A tryptophan on a beta strand, offering both a broad ring and backbone hydrogen-bonding groups, was the most distinctive residue of this site on tRNA (guanine-N(7)-)-methyltransferase. The binder was an 84-residue, three-helix minibinder. All structures and binding outcomes here were computed predictions, and none was measured.

Target sequence: MAIARRTRTTAGMCEPAEMSPPELRKREVGESNPLVGLECWPRMFLRPAPIVCDLGAGNGRFAATYAELHPEWNVLAVERRLPRVRKIRRAQELRRLSNLRVLWLGWDDLLLFWSQPESCREIHVLFPDPWPKRRHQIRRTLSMRVLTAIFRVLEPGGFFRLLTDDSGYYATVEQAAAALPGFGRSEDPGAFPESQFETIFRSRGCPLHGAIWRKSEGNGTERKKRGAA

Starting binder: MDKTFEEVVEAFDEVLEKLKKKLKKALKEFEKAGGDDKEKAEAALEAHSDAVRNTFVFMMEYARGDPELSDELAKRYDAAADQL

This is the structural model for those sequences.
């Protein structure tokens, strides 16, 4: 439990006595701190480049392989479990992947509160862990709230990718994502490196469910001006 | 009297260091645990991890509306996480 003392009473800050932990989680989508987001994380990379996120990166096999295959991109691995974060950091160091960074954070918190709109090219959620405990049920799924945040954070033409062994979970996400205009679904093309869980499940012959949702381009850069007048 | 920028940052660092010490101990216990003890050690590690992350989330909400403070707190959290 965090024990924050009353250290400030003004300057727009909420004192701990004024806000409980459950109230912190009631904030609306898009109420991010505009100075702390994915843009702040690019200064952790050696150079600016399109950002690709592996949310719930596990032991980092997908993120590290993807960063190695795409040195022109910055890959941000996000993981809440410290032993997994340490494995990813070690892999980044051992393989000298200057375009891979790991963030020790809940990825739902990152999306909801600390991400700028249109800042990410790809968002991968591979084998998201179910939350078996009842206190986590609200946060366990790719809810409409989280999917709306994913859509906001994606740049035009970017995509969200889901892969899971849970057909019921997949169906729930598919239904919720269909309610977002401009978020077009297609089958996963299968052109991505395998994550650790993907390899395990495929070796057992387990059915997998996956798809890509692509954010529409909107008015692209190739839009022509009206004729000469 | 209001706390200064430096006083808030120092308080965060102090809390973070105390929580990091408990978390490092829990991490060692988790790494050496086996058999039936692994589940309990993992639960303890998760609880101490949550304490650190929740302290950061709380402090960022405390710093809402103060961009300079928010940036400094985020920087210190990231540096602390790199040491774990």
């Amino acid at each position: 439990m965090a024990i924050a003392r009353r250290t400030r009473t003004t300057a727009g800050m909420c004192e701990p006595a004024e806000m409980s932990p459950p109230e912190l989680r009631k904030r609306e989508v898009g109420e991010s701190n505009p100075l702390v987001g994915l843009e702040c994380w690019p200064r952790m990379f050696l150079r600016p480049a399109p950002i690709v996120c592996d949310l719930g990166a596990g032991n980092g096999r997908f993120a590290a392989t993807y960063a190695e295959l795409h040195p022109e991109w910055n890959v941000l691995a996000v993981e809440r479990r410290l032993p997994r974060v340490r494995k990813i950091r070690r892999a980044q160091e051992l393989r000298r992947l200057s375009n891979l960074r790991v963030l020790w954070l809940g990825w739902d918190d990152l999306l909801l509160f600390w991400s700028q709109p249109e800042s990410c090219r790809e968002i991968h959620v591979l084998f998201p862990d179910p939350w078996p405990k009842r206190r986590h049920q609200i946060r366990r799924t790719l809810s409409m709230r989280v999917l709306t945040a994913i859509f906001r954070v994606l740049e035009p033409g970017g995509f969200f990718r889901l892969l899971t062994d849970d057909s019921g979970y997949y169906a729930t996400v598919e239904q919720a994502a269909a309610a977002l205009p401009g978020f077009g679904r297609s089958e996963d093309p299968g052109a991505f490196p395998e994550s650790q869980f993907e390899t395990i499940f495929r070796s057992r012959g387990c059915p997998l469910h996956g798809a890509i949702w692509r954010k529409s381009e909107g008015n692209g850069t190739e839009r022509k001006k009206r004729g000469a007048a | 009297m209001d706390k200064t920028f430096e006083e808030v940052v120092e308080a965060f660092d102090e809390v973070l260091e105390k929580l990091k010490k408990k978390l490092k101990k829990a991490l060692k216990e988790f790494e050496k645990a086996g058999g039936d003890d692994k589940e309990k050690a993992e639960a303890a590690l998760e609880a101490h991890s949550d304490a650190v992350r929740n302290t950061f989330v709380f402090m960022m909400e405390y710093a809402r509306g103060d961009p300079e403070l928010s940036d400094e707190l985020a920087k210190r959290y990231d540096a602390a996480a790199d040491q774990l």

At the start, binder L23, V52, R53, Y77, A81 and L84 surrounded that tryptophan, W104. Farther out, binder E31, E42, E61 and D71 paired with target R86, R81, R27 and R43, respectively. Each design was made from the best one so far, the parent sequence.

## Design 1: positions 53 and 54

R to K at position 53 and N to D at position 54 were modeled together and appeared to leave binding unaffected. Like the arginine, binder K53 lay against target W104 and hydrogen-bonded to the R80 backbone, which may explain the tolerance. Binder N54 had grazed target R25, whereas D54 rested on target P21. Neither substitution was kept.

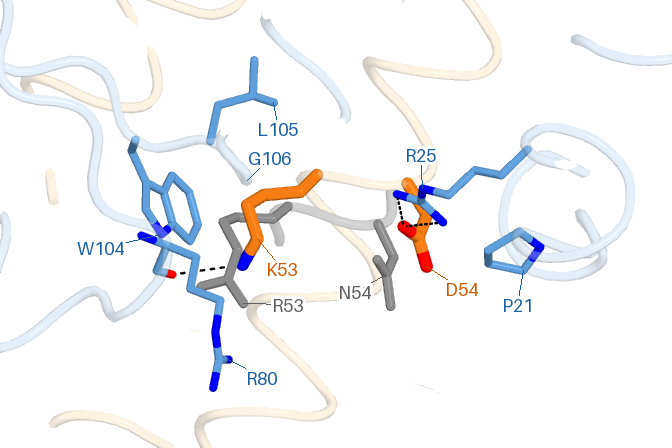
R to K at position 53 and N to D at position 54, with old side chains gray, new ones orange, and target residues, including P21, R80 and W104, blue. In every panel, a dashed line is a polar contact in that particular model; the description keeps to bonds found in a majority of the models.

## Design 2: positions 50 and 78

The predicted outcome of D to S at position 50 with D to P at position 78 was a greatly destabilized complex. Binder D50 had brushed target R80, and D78 had leaned on target M44, but the variant could not be placed reliably. Proline may have disrupted helix 3, though its effect was not isolated.

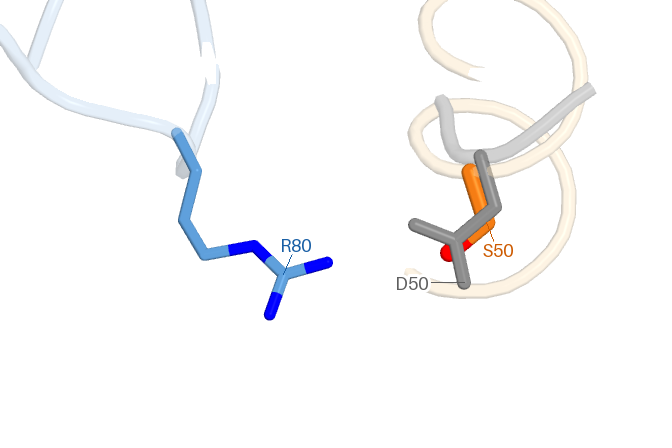
D to S at position 50 beside target R80, overlaid on the parent's pose.

## Design 3: positions 2 and 53

The form with D to T at position 2 and R to Q at position 53 was predicted to perform better than the parent sequence. Binder Q53 stayed against target W104 and hydrogen-bonded to its backbone, without placing a positive charge beside target R80, which now paired with binder E46. Relief of repulsion was a plausible reason, but the pose also shifted, and position 2 lost its hydrogen bond to target T10. Both substitutions were carried forward.

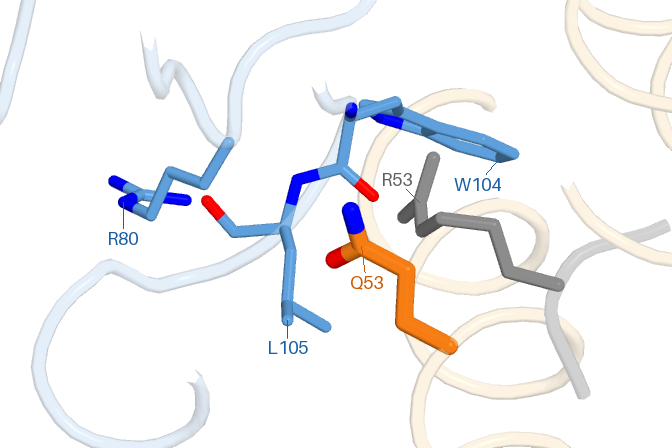
R to Q at position 53 with target R80, W104 and L105.

## Design 4: positions 31 and 56

Modeling E to Q at position 31 with F to I at position 56 suggested severely impaired binding. No dependable pose emerged. Binder E31 had formed a salt bridge with target R86, and F56 had covered target L105 and W114. Glutamine lacks the charge and isoleucine the ring's reach, so either loss could have mattered.

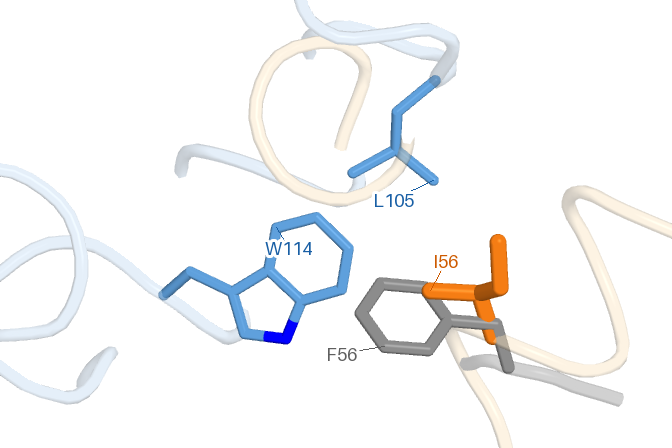
F to I at position 56 with target L105 and W114, overlaid on the parent's pose.

## Design 5: positions 55 and 71

T to R at position 55 with D to Y at position 71 was computed to destabilize the complex sharply, leaving its arrangement uncertain. Binder T55 had made no lasting contact, while D71 had paired with target R43. Removing an acid and adding a base probably suited this arginine-rich surface poorly.

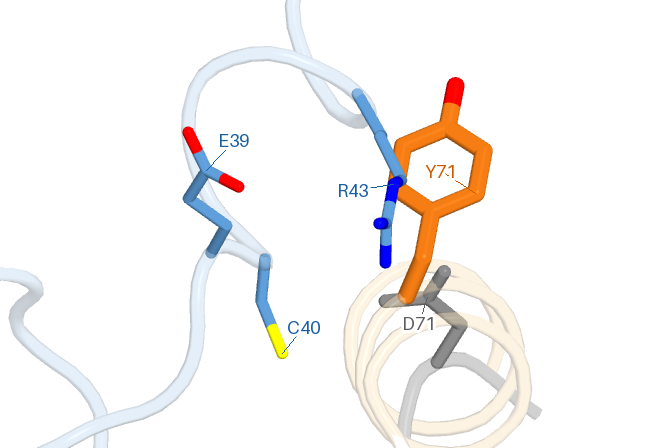
D to Y at position 71 with target E39, C40 and R43, overlaid on the parent's pose.

## Design 6: positions 3 and 62

With K to W at position 3 and Y to V at position 62, predicted binding was far worse than for the parent sequence. Both positions had touched the target at the start, but neither did so consistently in this parent. The binder docked differently, with W3 on target L38 and V62 on target C40 and R43, so new contacts alone did not signal improvement.

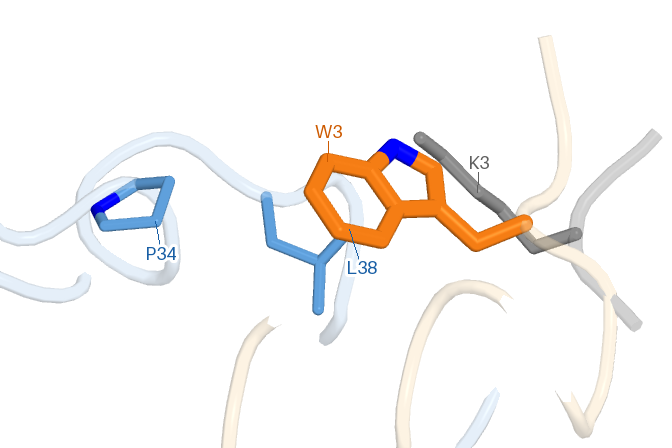
K to W at position 3 near target P34 and L38, with the old binder overlaid on the new pose.

## Design 7: positions 45 and 62

L to Y at position 45 and Y to F at position 62 appeared, when modeled, to impair binding greatly. Binder L45 had sat on target P83, which Y45 only skimmed, and position 62 remained disengaged. Binder L23, L27 and F30 lost their hold on target L82, R86 and P83, suggesting that the larger tyrosine pried this end apart.

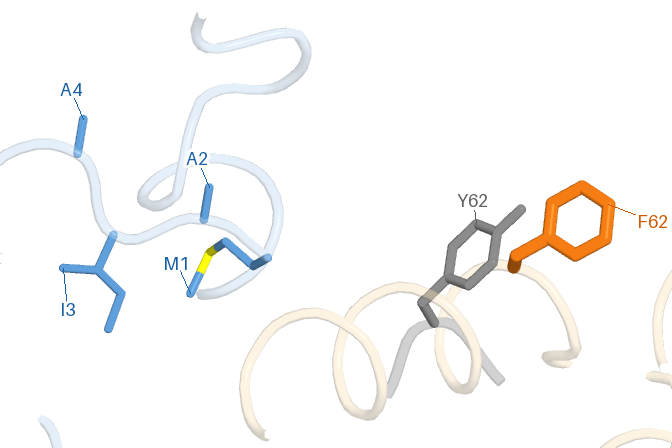
Y to F at position 62 with target M1, A2, I3 and A4.

## Design 8: positions 62 and 70

Y to K at position 62 with S to T at position 70 left the complex's predicted stability about unchanged. Binder K62 found no regular partner, position 70 let go of target L38, and binder E46 parted from target R80. Those contacts seemed dispensable here, and the parent was retained.

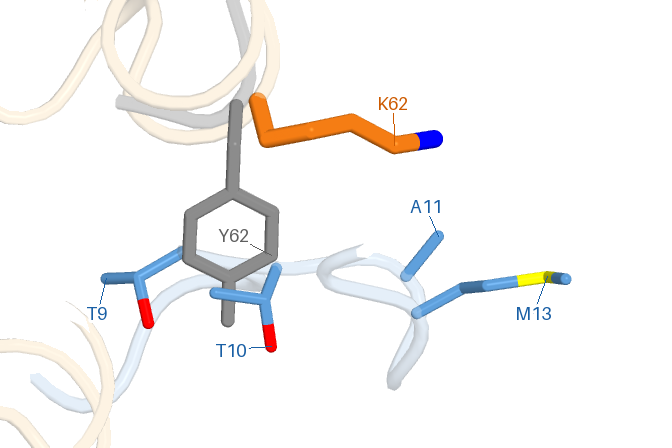
Y to K at position 62 near target T9, T10 and M13, with the old binder overlaid on the new pose.

## Design 9: positions 31 and 84

The form with E to L at position 31 and L to I at position 84 was predicted to perform worse than the parent sequence. Binder L31 could not form the salt bridge to target R86. Binder I84 preserved the packing with target L82 and the backbone hydrogen bond to R86, but lost W104. New contacts elsewhere, including binder F56 and A74 on target W41, apparently did not compensate.

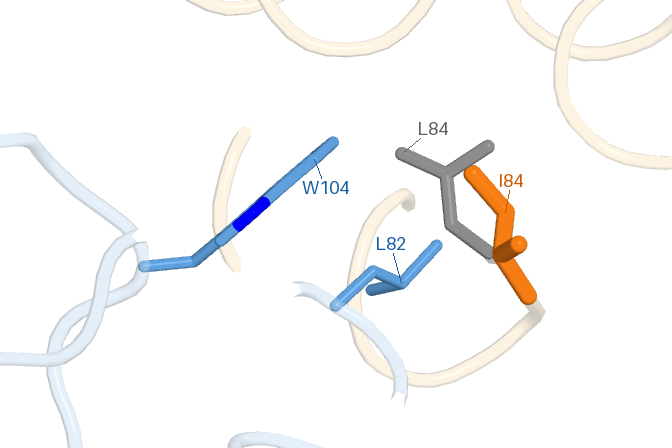
L to I at position 84 with target L82 and W104.

## Design 10: positions 64 and 74

In the model, R to Q at position 64 with A to Q at position 74 strongly impaired binding. Binder R64 had lain along target N33 and L35; in a different pose, Q64 merely grazed target N33 and P34. Binder Q74 lost alanine's light touch on target C40. Lost loop packing or added bulk could have been responsible.

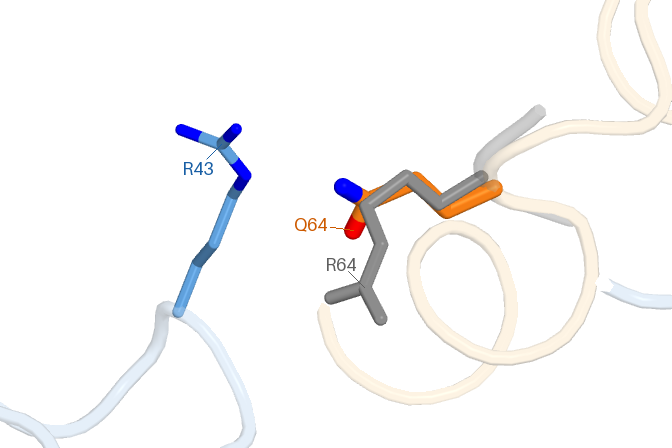
R to Q at position 64 and target R43, with the old binder overlaid on the new pose.

## Design 11: positions 2 and 65

The computed outcome of T to G at position 2 with G to V at position 65 was severe destabilization, without a trustworthy pose. Contacts explained little, since binder T2 had only brushed target T10 and G65 had no consistent partner. The loop may have needed a backbone geometry that glycine allows and valine resists.

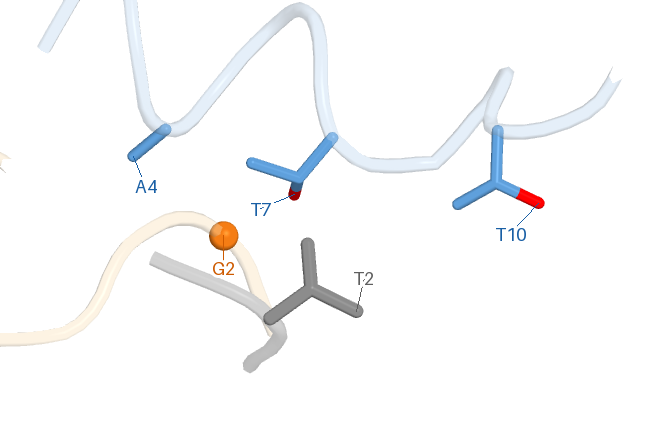
T to G at position 2 with target A4, T7 and T10, overlaid on the parent's pose.

## Design 12: positions 57 and 78

With V to I at position 57 and D to Q at position 78, predicted binding was better than for the parent sequence. Binder I57, one carbon larger, settled against target D109, which valine had scarcely reached. Binder Q78 traded a salt bridge with target R101 for packing on M44 and a hydrogen bond to the V102 backbone. Binder D82 also lost its pairing with target R89. Closer fit may have outweighed the lost charge pairs, and both substitutions were carried forward.

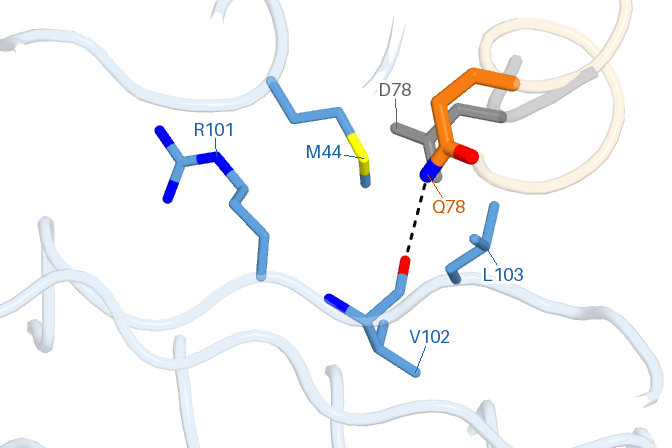
D to Q at position 78 with target M44, R101 and V102.

## Design 13: positions 51 and 67

A to K at position 51 and P to L at position 67 were modeled and appeared to leave binding much the same. Binder position 51 stayed out of the interface, and leucine replaced proline against target L35, plausibly because both offer a nonpolar surface. Neither was kept.

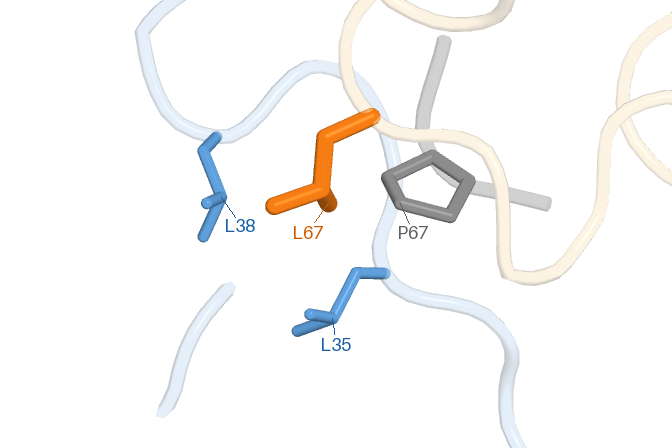
P to L at position 67 with target L35 and L38.

## Design 14: positions 30 and 74

The predicted outcome of F to Y at position 30 with A to L at position 74 was essentially unchanged stability. Binder Y30 kept an aromatic ring on target P83. Binder L74 reached target W41, where alanine had only grazed C40, but the pair brought no net gain and was not kept.

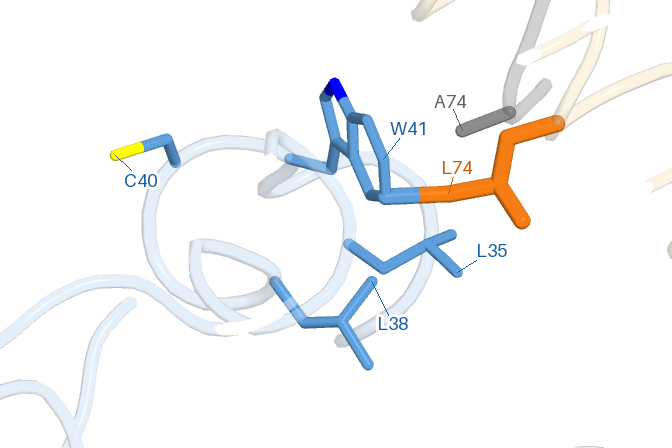
A to L at position 74 with target L38, C40 and W41.

## Design 15: positions 68 and 69

The form with E to M at position 68 and L to V at position 69 was predicted to perform far worse than the parent sequence. Its placement was unreliable, although neither binder position had held the target steadily. Contacts did not explain this; valine's low helix propensity might have unsettled helix 3.

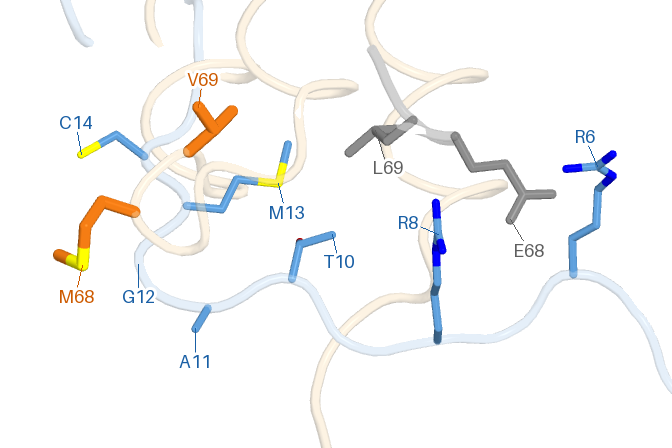
E to M at position 68 and L to V at position 69 with target R6, R8 and M13, overlaid on the parent's pose.

## Design 16: positions 15 and 61

Modeling V to K at position 15 with E to L at position 61 suggested little effect on binding. Binder position 15 remained uninvolved, while L61 exchanged the salt bridge with target R27 for a faint contact with target L35. That bridge therefore seemed expendable, but the parent stood.

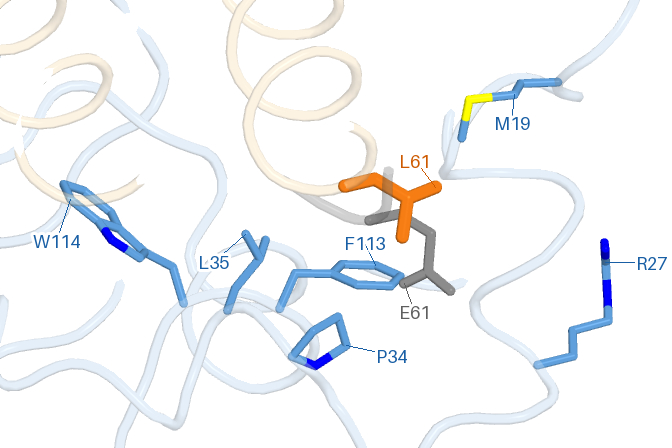
E to L at position 61 with target R27, L35 and W114.

## Design 17: positions 67 and 82

P to L at position 67 with D to G at position 82 was computed to destabilize the complex greatly, yielding no credible pose. Binder P67 had rested on target L35, and D82 had hardly reached target R89. Since L67 was tolerated in design 13, suspicion fell on glycine loosening helix 3, though it was never tested alone.

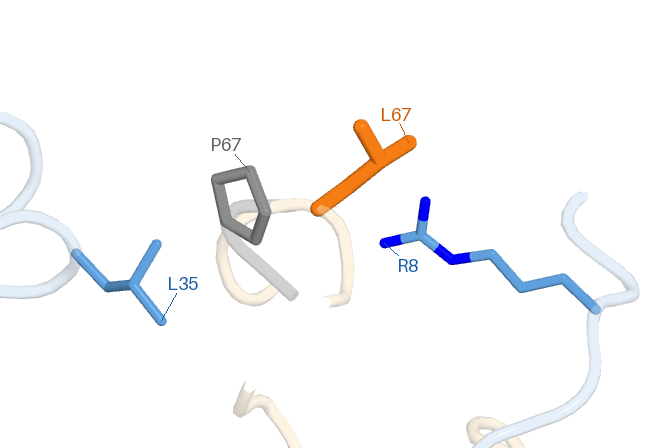
P to L at position 67 with target R8 and L35, overlaid on the parent's pose.

## Design 18: positions 58 and 67

With F to Y at position 58 and P to L at position 67, predicted binding was far worse than for the parent sequence. The binder adopted another pose, with position 58 off target C14 and E15 and position 67 off target L35. Given the earlier tolerance of L67, the added hydroxyl or the combination was the likelier cause.

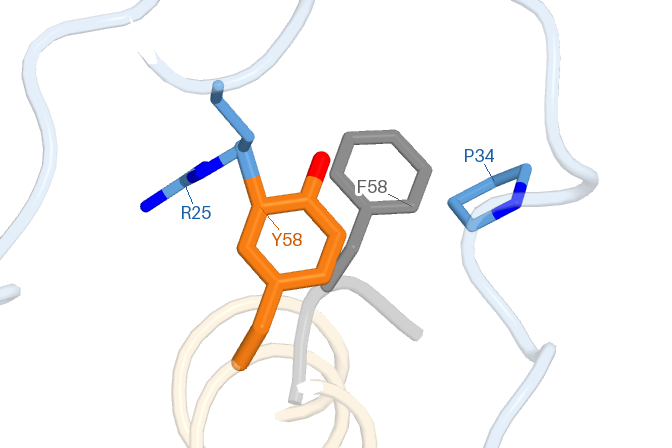
F to Y at position 58 near target R25 and P34, with the old binder overlaid on the new pose.

## What the predictions favored

Design 12 was the best overall, carrying T2, Q53, I57 and Q78, and was predicted to bind better than the start.

Final binder: MTKTFEEVVEAFDEVLEKLKKKLKKALKEFEKAGGDDKEKAEAALEAHSDAVQNTFIFMMEYARGDPELSDELAKRYQAAADQL

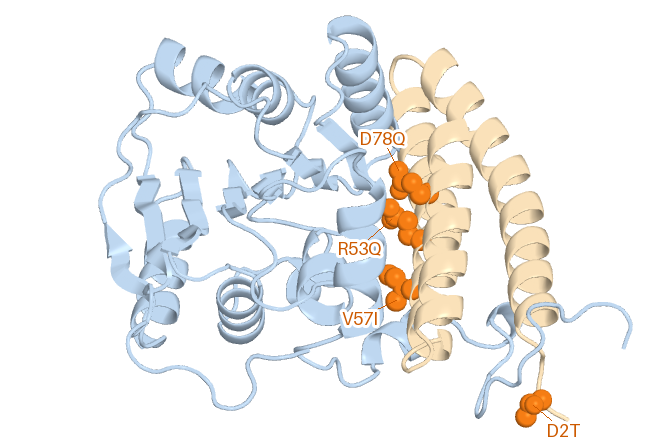
The final complex, with the target pale blue, the binder pale orange and side chains differing from the start as orange spheres.

The predictions favored a largely nonpolar collar around target W104, including binder L23, V52, Y77, A81 and L84. Flanking it, binder F30 and L45 covered target P83, F56 met target L105, I57 met target D109, and F58 met target C14 and E15. Neutral glutamines at binder positions 53 and 78 hydrogen-bonded to the target's backbone, although each arrived with a second substitution.

Acids at binder positions 31, 42, 46, 50 and 71 matched the target's arginines. Designs lacking E31 or D71 fared worse, whereas E61 could be spared. With the caution that every substitution came paired, the predictions argued against tyrosine at binder positions 45 and 58, losing the ring at 56, proline or glycine within helix 3, and disturbing the loop at 64 and 65.